# An antibody Fv against the strands of a Runella DUF2642 protein

The site on this DUF2642 domain-containing protein from Runella poses a mixed chemical problem. Its strands set leucine, phenylalanine and methionine beside histidines, charged groups and exposed backbone. A binder has to cover the greasy surface while replacing the hydrogen bonds that the polar groups would otherwise make with water.

Target: MGKRLIRVFQAQLSARTSELLNREINVVLKSDQTFFGRCLKIENQLLFLEDQRMHLHTLAFTQIDTVVYDQSATF

Starting Fv: VH: QVQLVQSGAEVKKPGASVKVSCKAFGYTLIFHNMHWVRQAPGQGLEWVGWINTFRGKTRYAQKFQGRVTMTRDTSISTAYMELSRLRSDDTAVYYCAREPTGDIGYPLDYWGQGTMVTVSS VL: DIQMTQSPSSVSASVGDRVTIACQASQSISNSLNWYQQRPGKAPQLLIYKASTLQSGVPSRFSGSGSGTDFTLTINSLQPEDFATYYCQQDSSDPFTFGGGTKLEIK

Predicted starting complex, target first:
Amino acid sequence: MGKRLIRVFQAQLSARTSELLNREINVVLKSDQTFFGRCLKIENQLLFLEDQRMHLHTLAFTQIDTVVYDQSATF
Amino acid sequence: QVQLVQSGAEVKKPGASVKVSCKAFGYTLIFHNMHWVRQAPGQGLEWVGWINTFRGKTRYAQKFQGRVTMTRDTSISTAYMELSRLRSDDTAVYYCAREPTGDIGYPLDYWGQGTMVTVSS
Amino acid sequence: DIQMTQSPSSVSASVGDRVTIACQASQSISNSLNWYQQRPGKAPQLLIYKASTLQSGVPSRFSGSGSGTDFTLTINSLQPEDFATYYCQQDSSDPFTFGGGTKLEIK
């Protein structure tokens, strides 16, 4: 079975927090930079991400274009 | 303004332990990892380790494994480094240093003033 | 662990000189290289991150270059306040490691 990529656009982030929390996600910024990691929290227009090296990133909604994740990675 | 304020100088005997504190001002502690770096008199900078302040998880340089413990207390915005079984070559200034967030890599953007730890018999 | 080798270990120079400090990584670190200035009796201060990007407030006479394993810090038109020890540091992998330092002295 192939990948199932889900896109969550900036405007949807506040309403779709529960599906992103504790999930490995790609955050695509408006600058075209991409961050990969585990979503720790979404709060006050901020997305908190922990990368694979356990480093912390705080990304403002205003800089985010899209969040993408692979739904097929469930058990 | 971001500021890191460390506890005062310590004089210890060999075999003792020391716990250095680093209080963070001007930002929220759990959003920035904290590193500890030491510098023996007249010597270069040596990385001791870091703590993920959100989870409390740590990574230490191999030479300090088993002797160093890094913790934080988020309620008072303070990180700690404890070094045990001190010996004379642990005499150094110990710095806390903050890791930024965002897309700029992991430089150490703000440093505490340093805490001199002297180990002598 | 990634070893960082700085050269020279010290340099004497005059105000107005151009000074270049080298830093070599034992394996490729892409642009994951930072530079710090430490004045006597003070904590280090971040000068440059990502090999070539100046930290806010750093004078334009400082520049960084390089990628992969070989990096340089250049100070154009040396000023009296630039007498300090300079350290490179990689953040490509844990443990973070520093170069041995380059002490810049006034001649």

All structures and changes in binding described here are computed, and none is measured. Numbering is sequential along each chain. Binder residues are marked heavy or light, and all others belong to the target. Each mutant is built on and compared with the incumbent, the best design so far.

## Heavy CDR1 and CDR3 along the strands

Heavy F31E/I104G replaces a phenylalanine that rests on target F48 and an isoleucine with no lasting contact. The computed result is tighter binding to the target, and this mutant becomes the incumbent. Heavy E31 still meets F48, and now also lies against T58 and hydrogen-bonds to it through its own backbone. Heavy G104 only grazes Q33 and F35. The T58 contact may explain the gain, though this pair cannot apportion the credit.

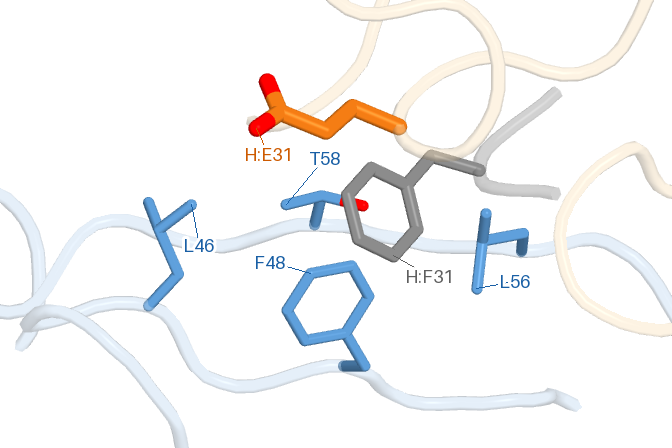
Heavy F31E beside target L46, F48, L56 and T58, with the old side chain gray, the new one orange and target residues blue. Dashes in these pictures mark polar contacts in a single prediction; the discussion ignores those that don't recur across predictions.

Heavy E99H/G104M changes a glutamate that presses against and hydrogen-bonds to target H55, along with the glycine near Q33 and F35. Once these substitutions are made, the binder is predicted to grip more loosely than the incumbent. Heavy H99 preserves both kinds of contact with H55, while heavy M104 finds no steady partner. Lost negative charge or lost glycine flexibility could be responsible.

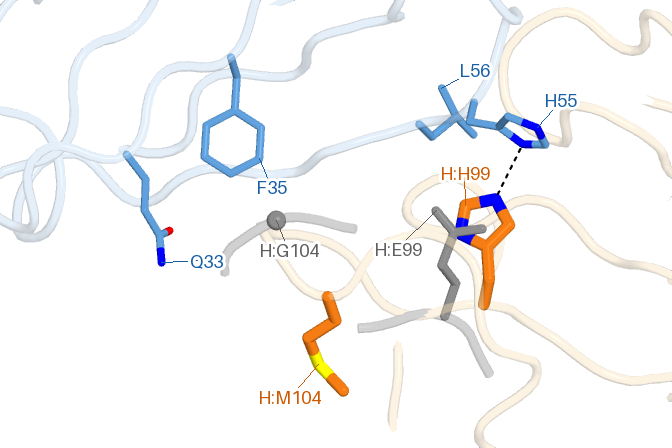
Heavy E99H/G104M with target Q33, F35, H55 and L56.

Heavy E99Y/light K50T alters the same partner of H55, plus a lysine that brushes target Q33. Binding is modelled for this mutant, and the result is a large loss relative to the incumbent. No reliable bound arrangement emerges, so there are no new contacts to read. Tyrosine may be too bulky beside H55, but the light substitution could also contribute.

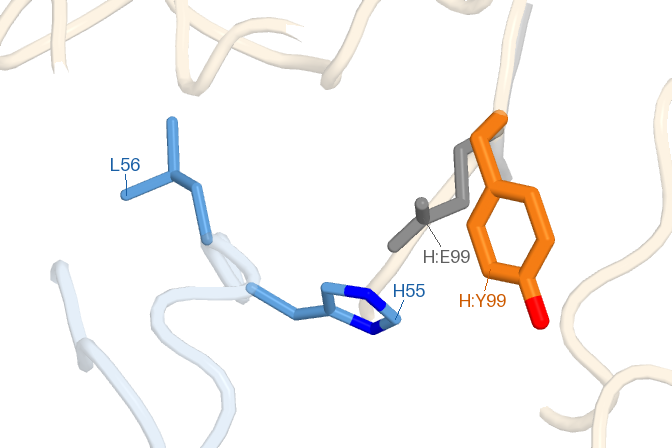
Heavy E99Y with target H55 and L56.

Heavy N33T replaces an asparagine that leans on target L56 and hydrogen-bonds to its backbone. The calculation gives tighter binding, and the substitution is carried forward. Heavy T33 keeps the backbone bond, while heavy N52 takes up packing against L56, heavy W50 gains a hydrogen bond to H55, and heavy I30 reaches F48. The compact threonine probably satisfies the strand while letting its neighbours settle closer.

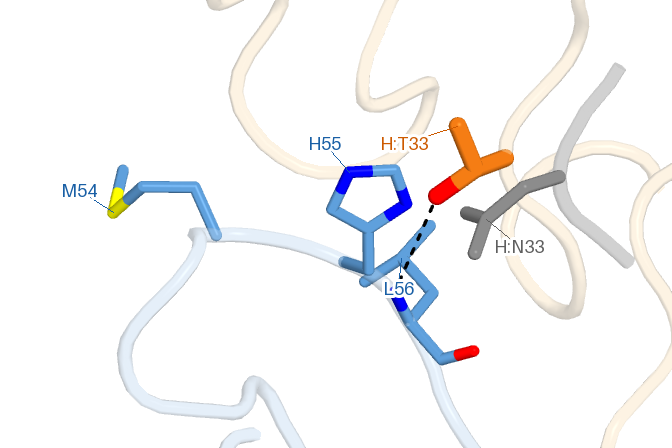
Heavy N33T with target M54, H55 and L56.

Heavy I30E/D103G exchanges the isoleucine now touching F48 and an aspartate that skims Q33. With both in place, the binder is expected to hold the target more loosely than the incumbent does. Heavy E30 leaves F48 and only grazes L56, while the backbone of heavy G103 bonds to Q33. Losing nonpolar cover over F48 is a plausible cost, although neither substitution is tested alone.

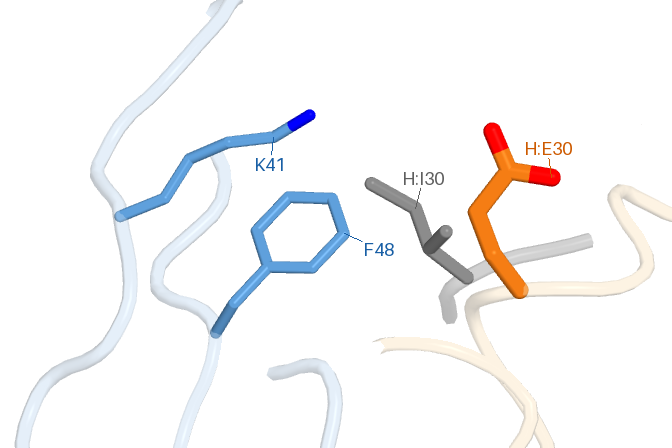
Heavy I30E with target K41 and F48.

## The CDR3 loops around target R53 and H55

Heavy E99Q puts an amide in place of the carboxylate that engages H55. In predicted binding, the result is a large loss against the incumbent. Heavy Q99 still hydrogen-bonds to H55 but no longer packs against it, and the bond from heavy W50 to H55 disappears. Because glutamine is nearly the same size, the charge or hydrogen-bond acceptor pattern of glutamate seems to matter.

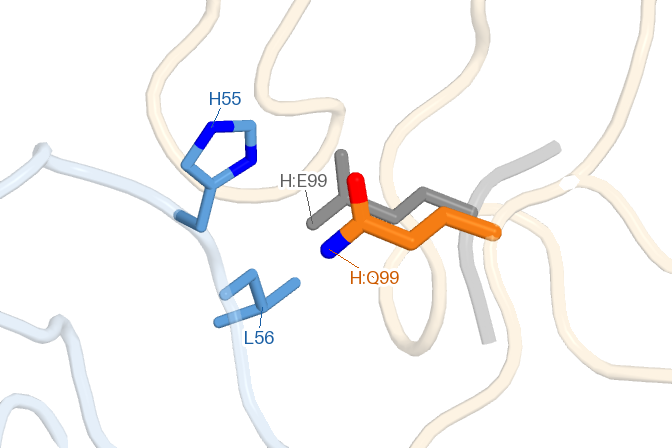
Heavy E99Q with target H55 and L56.

Heavy Y106H replaces a tyrosine that hydrogen-bonds to target D51 and lies across D51, R53 and H55. Computed for this mutant: far weaker binding. The model cannot place the binder with confidence. A smaller imidazole presumably cannot reproduce both the reach of the hydroxyl and the surface of the ring.

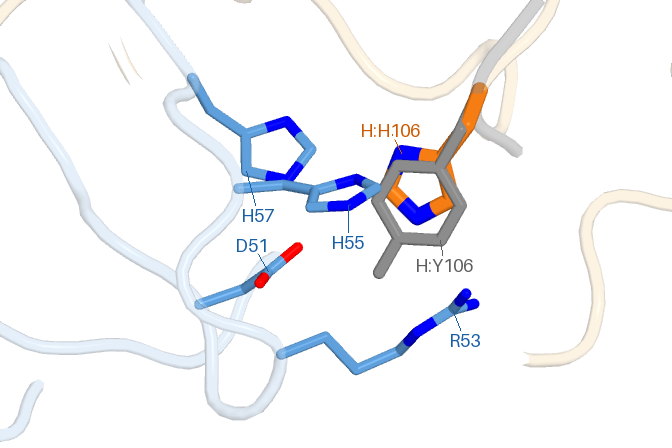
Heavy Y106H with target D51, R53, H55 and H57.

Heavy D103H/light S92Y changes the aspartate at the edge of Q33 and a serine whose backbone bonds to R53. After these substitutions, the predicted grip is about as tight as that of the incumbent, which stays. Heavy H103 merely brushes Q33 and F35, and light Y92 keeps the backbone bond. Neither position appears to depend much on its original side chain.

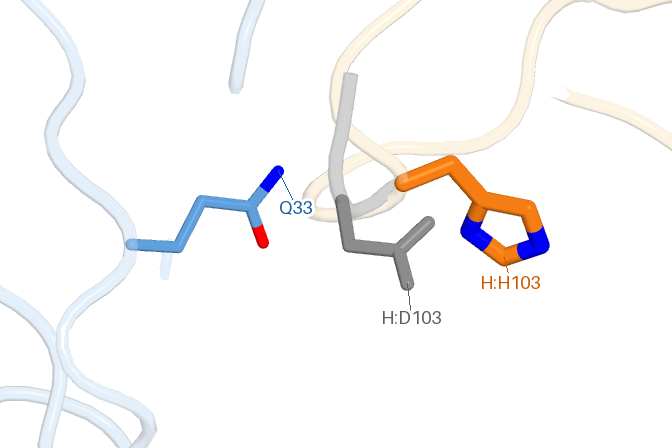
Heavy D103H with target Q33.

Heavy E99N makes the glutamate facing H55 both shorter and neutral. Modelled binding shows a large loss relative to the incumbent. Like glutamine, heavy N99 retains a hydrogen bond to H55 but gives up the packing. A hydrogen bond alone seems insufficient here, and histidine, which keeps the packing, appears in the mutant with the milder loss.

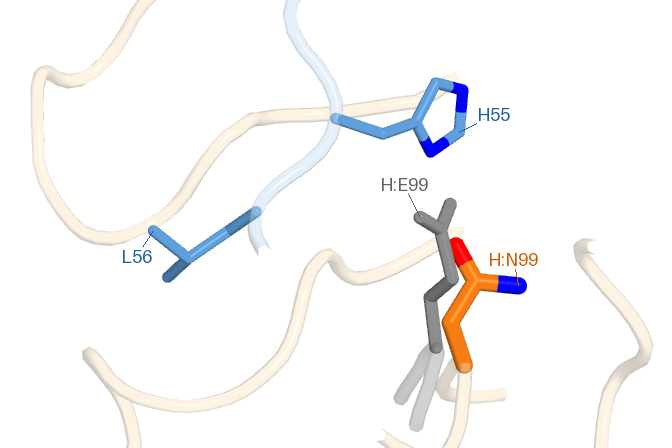
Heavy E99N with target H55 and L56.

## Heavy CDR1 against target F48, L56 and T58

Heavy T33A trims the threonine that bonds to the backbone of L56. The computation returns far weaker binding. Heavy A33 has no stable contact, heavy I30 leaves F48, and heavy W50 loses its bond to H55. Asparagine and threonine can both bond to the strand and alanine cannot, which suggests that this polar anchor matters more than smallness alone.

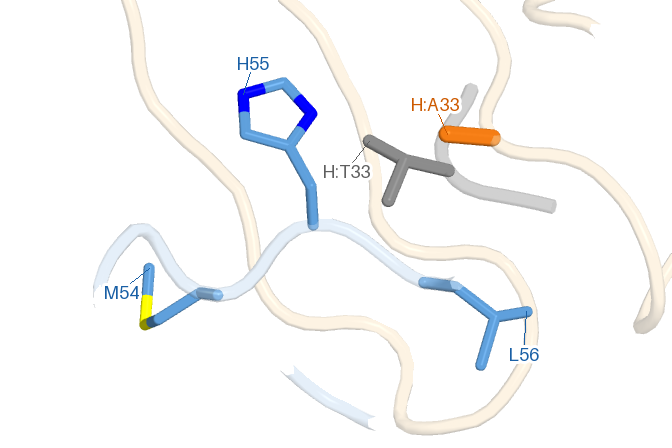
Heavy T33A with target M54, H55 and L56.

Heavy E31D shortens the glutamate that touches F48 and T58 and bonds to T58 through its backbone. Once it is made, the binder is predicted to hold on more loosely than the incumbent. Heavy D31 stays on F48 and forms a salt bridge with target K41, but its T58 contacts vanish and heavy I30 slips off F48. The new ion pair apparently does not repay those losses.

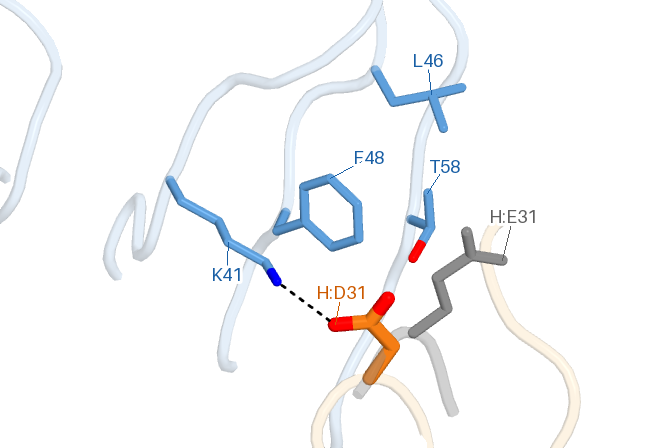
Heavy E31D with target K41, L46, F48 and T58.

Heavy E31F returns that same partner of F48 and T58 to its starting identity. The predicted result is a large loss relative to the incumbent. The ring touches both target residues, but the backbone bond to T58 is absent, as are the contacts of heavy I30 with F48 and heavy F54 with K41. This mutant isolates the value of glutamate in the present background. Its long, flexible chain may allow a loop placement that neither aspartate nor phenylalanine supports.

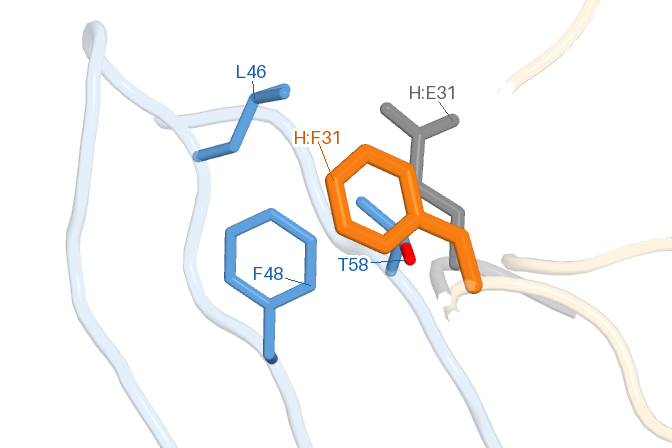
Heavy E31F with target L46, F48 and T58.

## Heavy CDR2 over target L40, E50 and M54

Heavy F54V shrinks a ring that spans target L40, K41 and L56. Computed binding is weaker. Heavy V54 keeps the leucines but falls short of K41, and heavy R55 shifts its packing from E50 to L40. Valine probably covers too little of this broad patch.

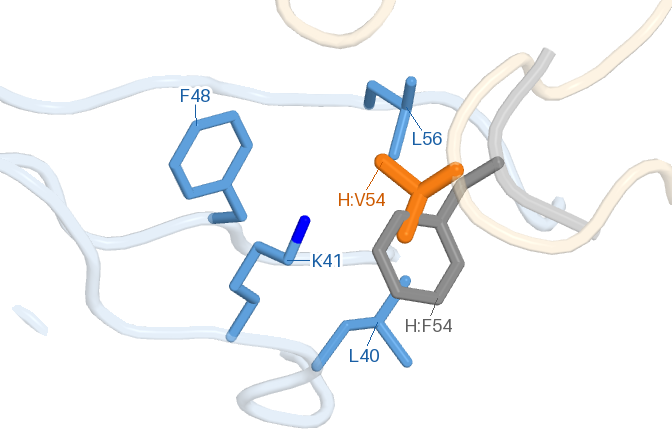
Heavy F54V with target L40, K41, F48 and L56.

Heavy N52Y/Y106L replaces an asparagine that touches L56 and bonds to E50 and the M54 backbone, together with the tyrosine over D51, R53 and H55. With this pair, the binder is expected to grip far more loosely than the incumbent. No dependable complex is obtained. Either substitution could disrupt hydrogen bonding, and the new ring may crowd the strand, so the cause remains unassigned.

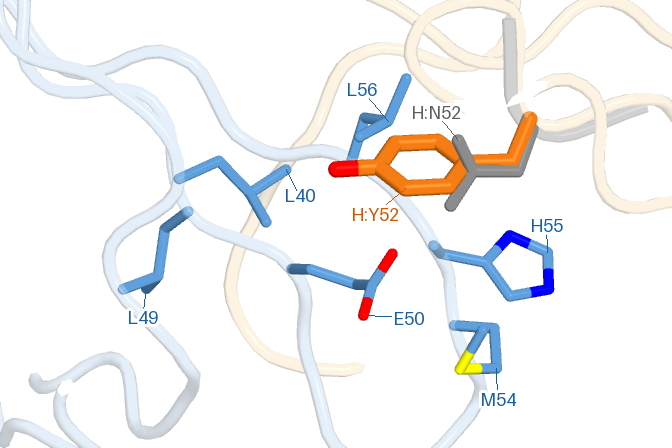
Heavy N52Y, laid onto the earlier design's pose, with target L40, L49, E50, M54, H55 and L56.

Heavy R55H/T101I changes an arginine salt-bridged to E50, though close to the like charge of target R38, and a threonine that contacts H57 and T58 and bonds to the T58 backbone. The modelled result is a large loss against the incumbent. Heavy H55 offers target E50 only a hydrogen bond, and heavy K57 takes over the salt bridge. Heavy I101 still touches T58 but loses H57 and the backbone bond. Either altered polar contact could account for the drop.

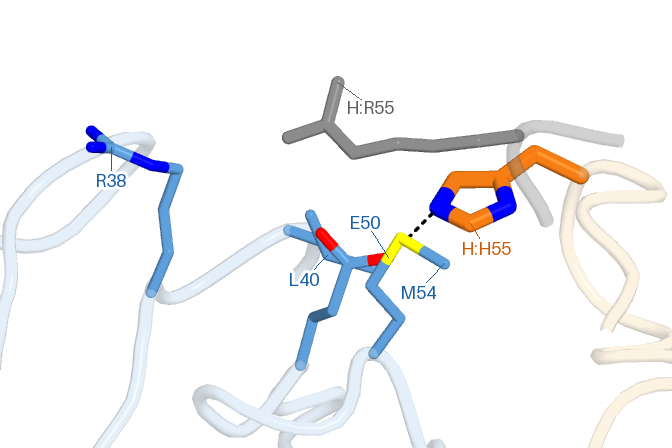
Heavy R55H with target R38, L40, E50 and M54.

Heavy K57I replaces a lysine lying against target M54. The calculation predicts tighter binding, and this mutant becomes the incumbent. Heavy I57 also rests on M54, while heavy R55 moves clear of R38 and keeps its salt bridge to E50 without packing against it. A branched hydrocarbon plausibly suits methionine better than lysine does, though the contacts alone do not settle the reason.

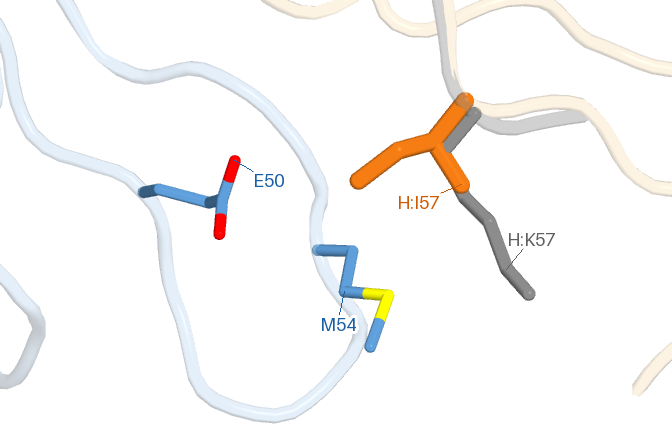
Heavy K57I with target E50 and M54.

## The whole interface

The best design carries heavy F31E/N33T/K57I/I104G with an unchanged light chain. Its interface is modelled with confidence, and its predicted binding is far better than that of the start.

Final Fv: VH: QVQLVQSGAEVKKPGASVKVSCKAFGYTLIEHTMHWVRQAPGQGLEWVGWINTFRGITRYAQKFQGRVTMTRDTSISTAYMELSRLRSDDTAVYYCAREPTGDGGYPLDYWGQGTMVTVSS VL: DIQMTQSPSSVSASVGDRVTIACQASQSISNSLNWYQQRPGKAPQLLIYKASTLQSGVPSRFSGSGSGTDFTLTINSLQPEDFATYYCQQDSSDPFTFGGGTKLEIK

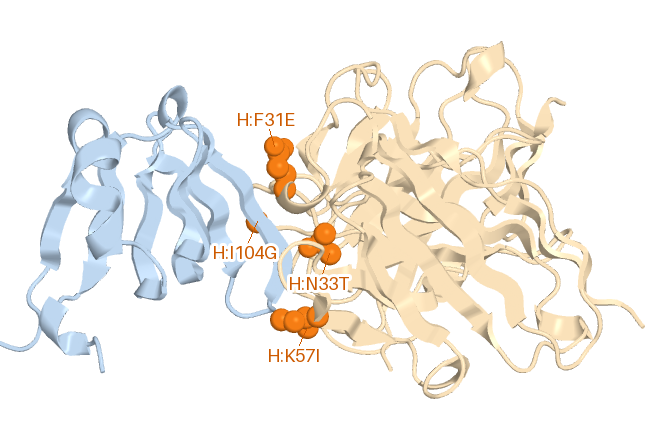
The final complex, with the target pale blue, the binder pale orange and side chains that differ from the start as orange spheres.

The predictions favor a closely fitted polar core around target H55: glutamate at heavy 99, tryptophan at heavy 50, and tyrosine at heavy 106 reaching D51. They also favor small hydrogen-bonding side chains along the target backbone, with heavy T33 at L56 the clearest case. Heavy N52 at M54 and heavy T101 at T58 fit this pattern, but they, like the salt bridge from heavy R55 to E50, are tested only in paired substitutions.

Around that core, the models prefer glutamate at heavy 31 beside F48 and T58, a broad aromatic ring at heavy 54, and isoleucine at heavy 57 against M54, with heavy I30 probably helping to cover F48. Light 91 and 92 hold R53 through their backbones, and light 92 and heavy 103 appear to allow some variation. The predictions argue against neutralizing heavy 99, shrinking the rings at heavy 54 or 106, and giving up the hydrogen bonds to L56 and T58, even in exchange for a new salt bridge.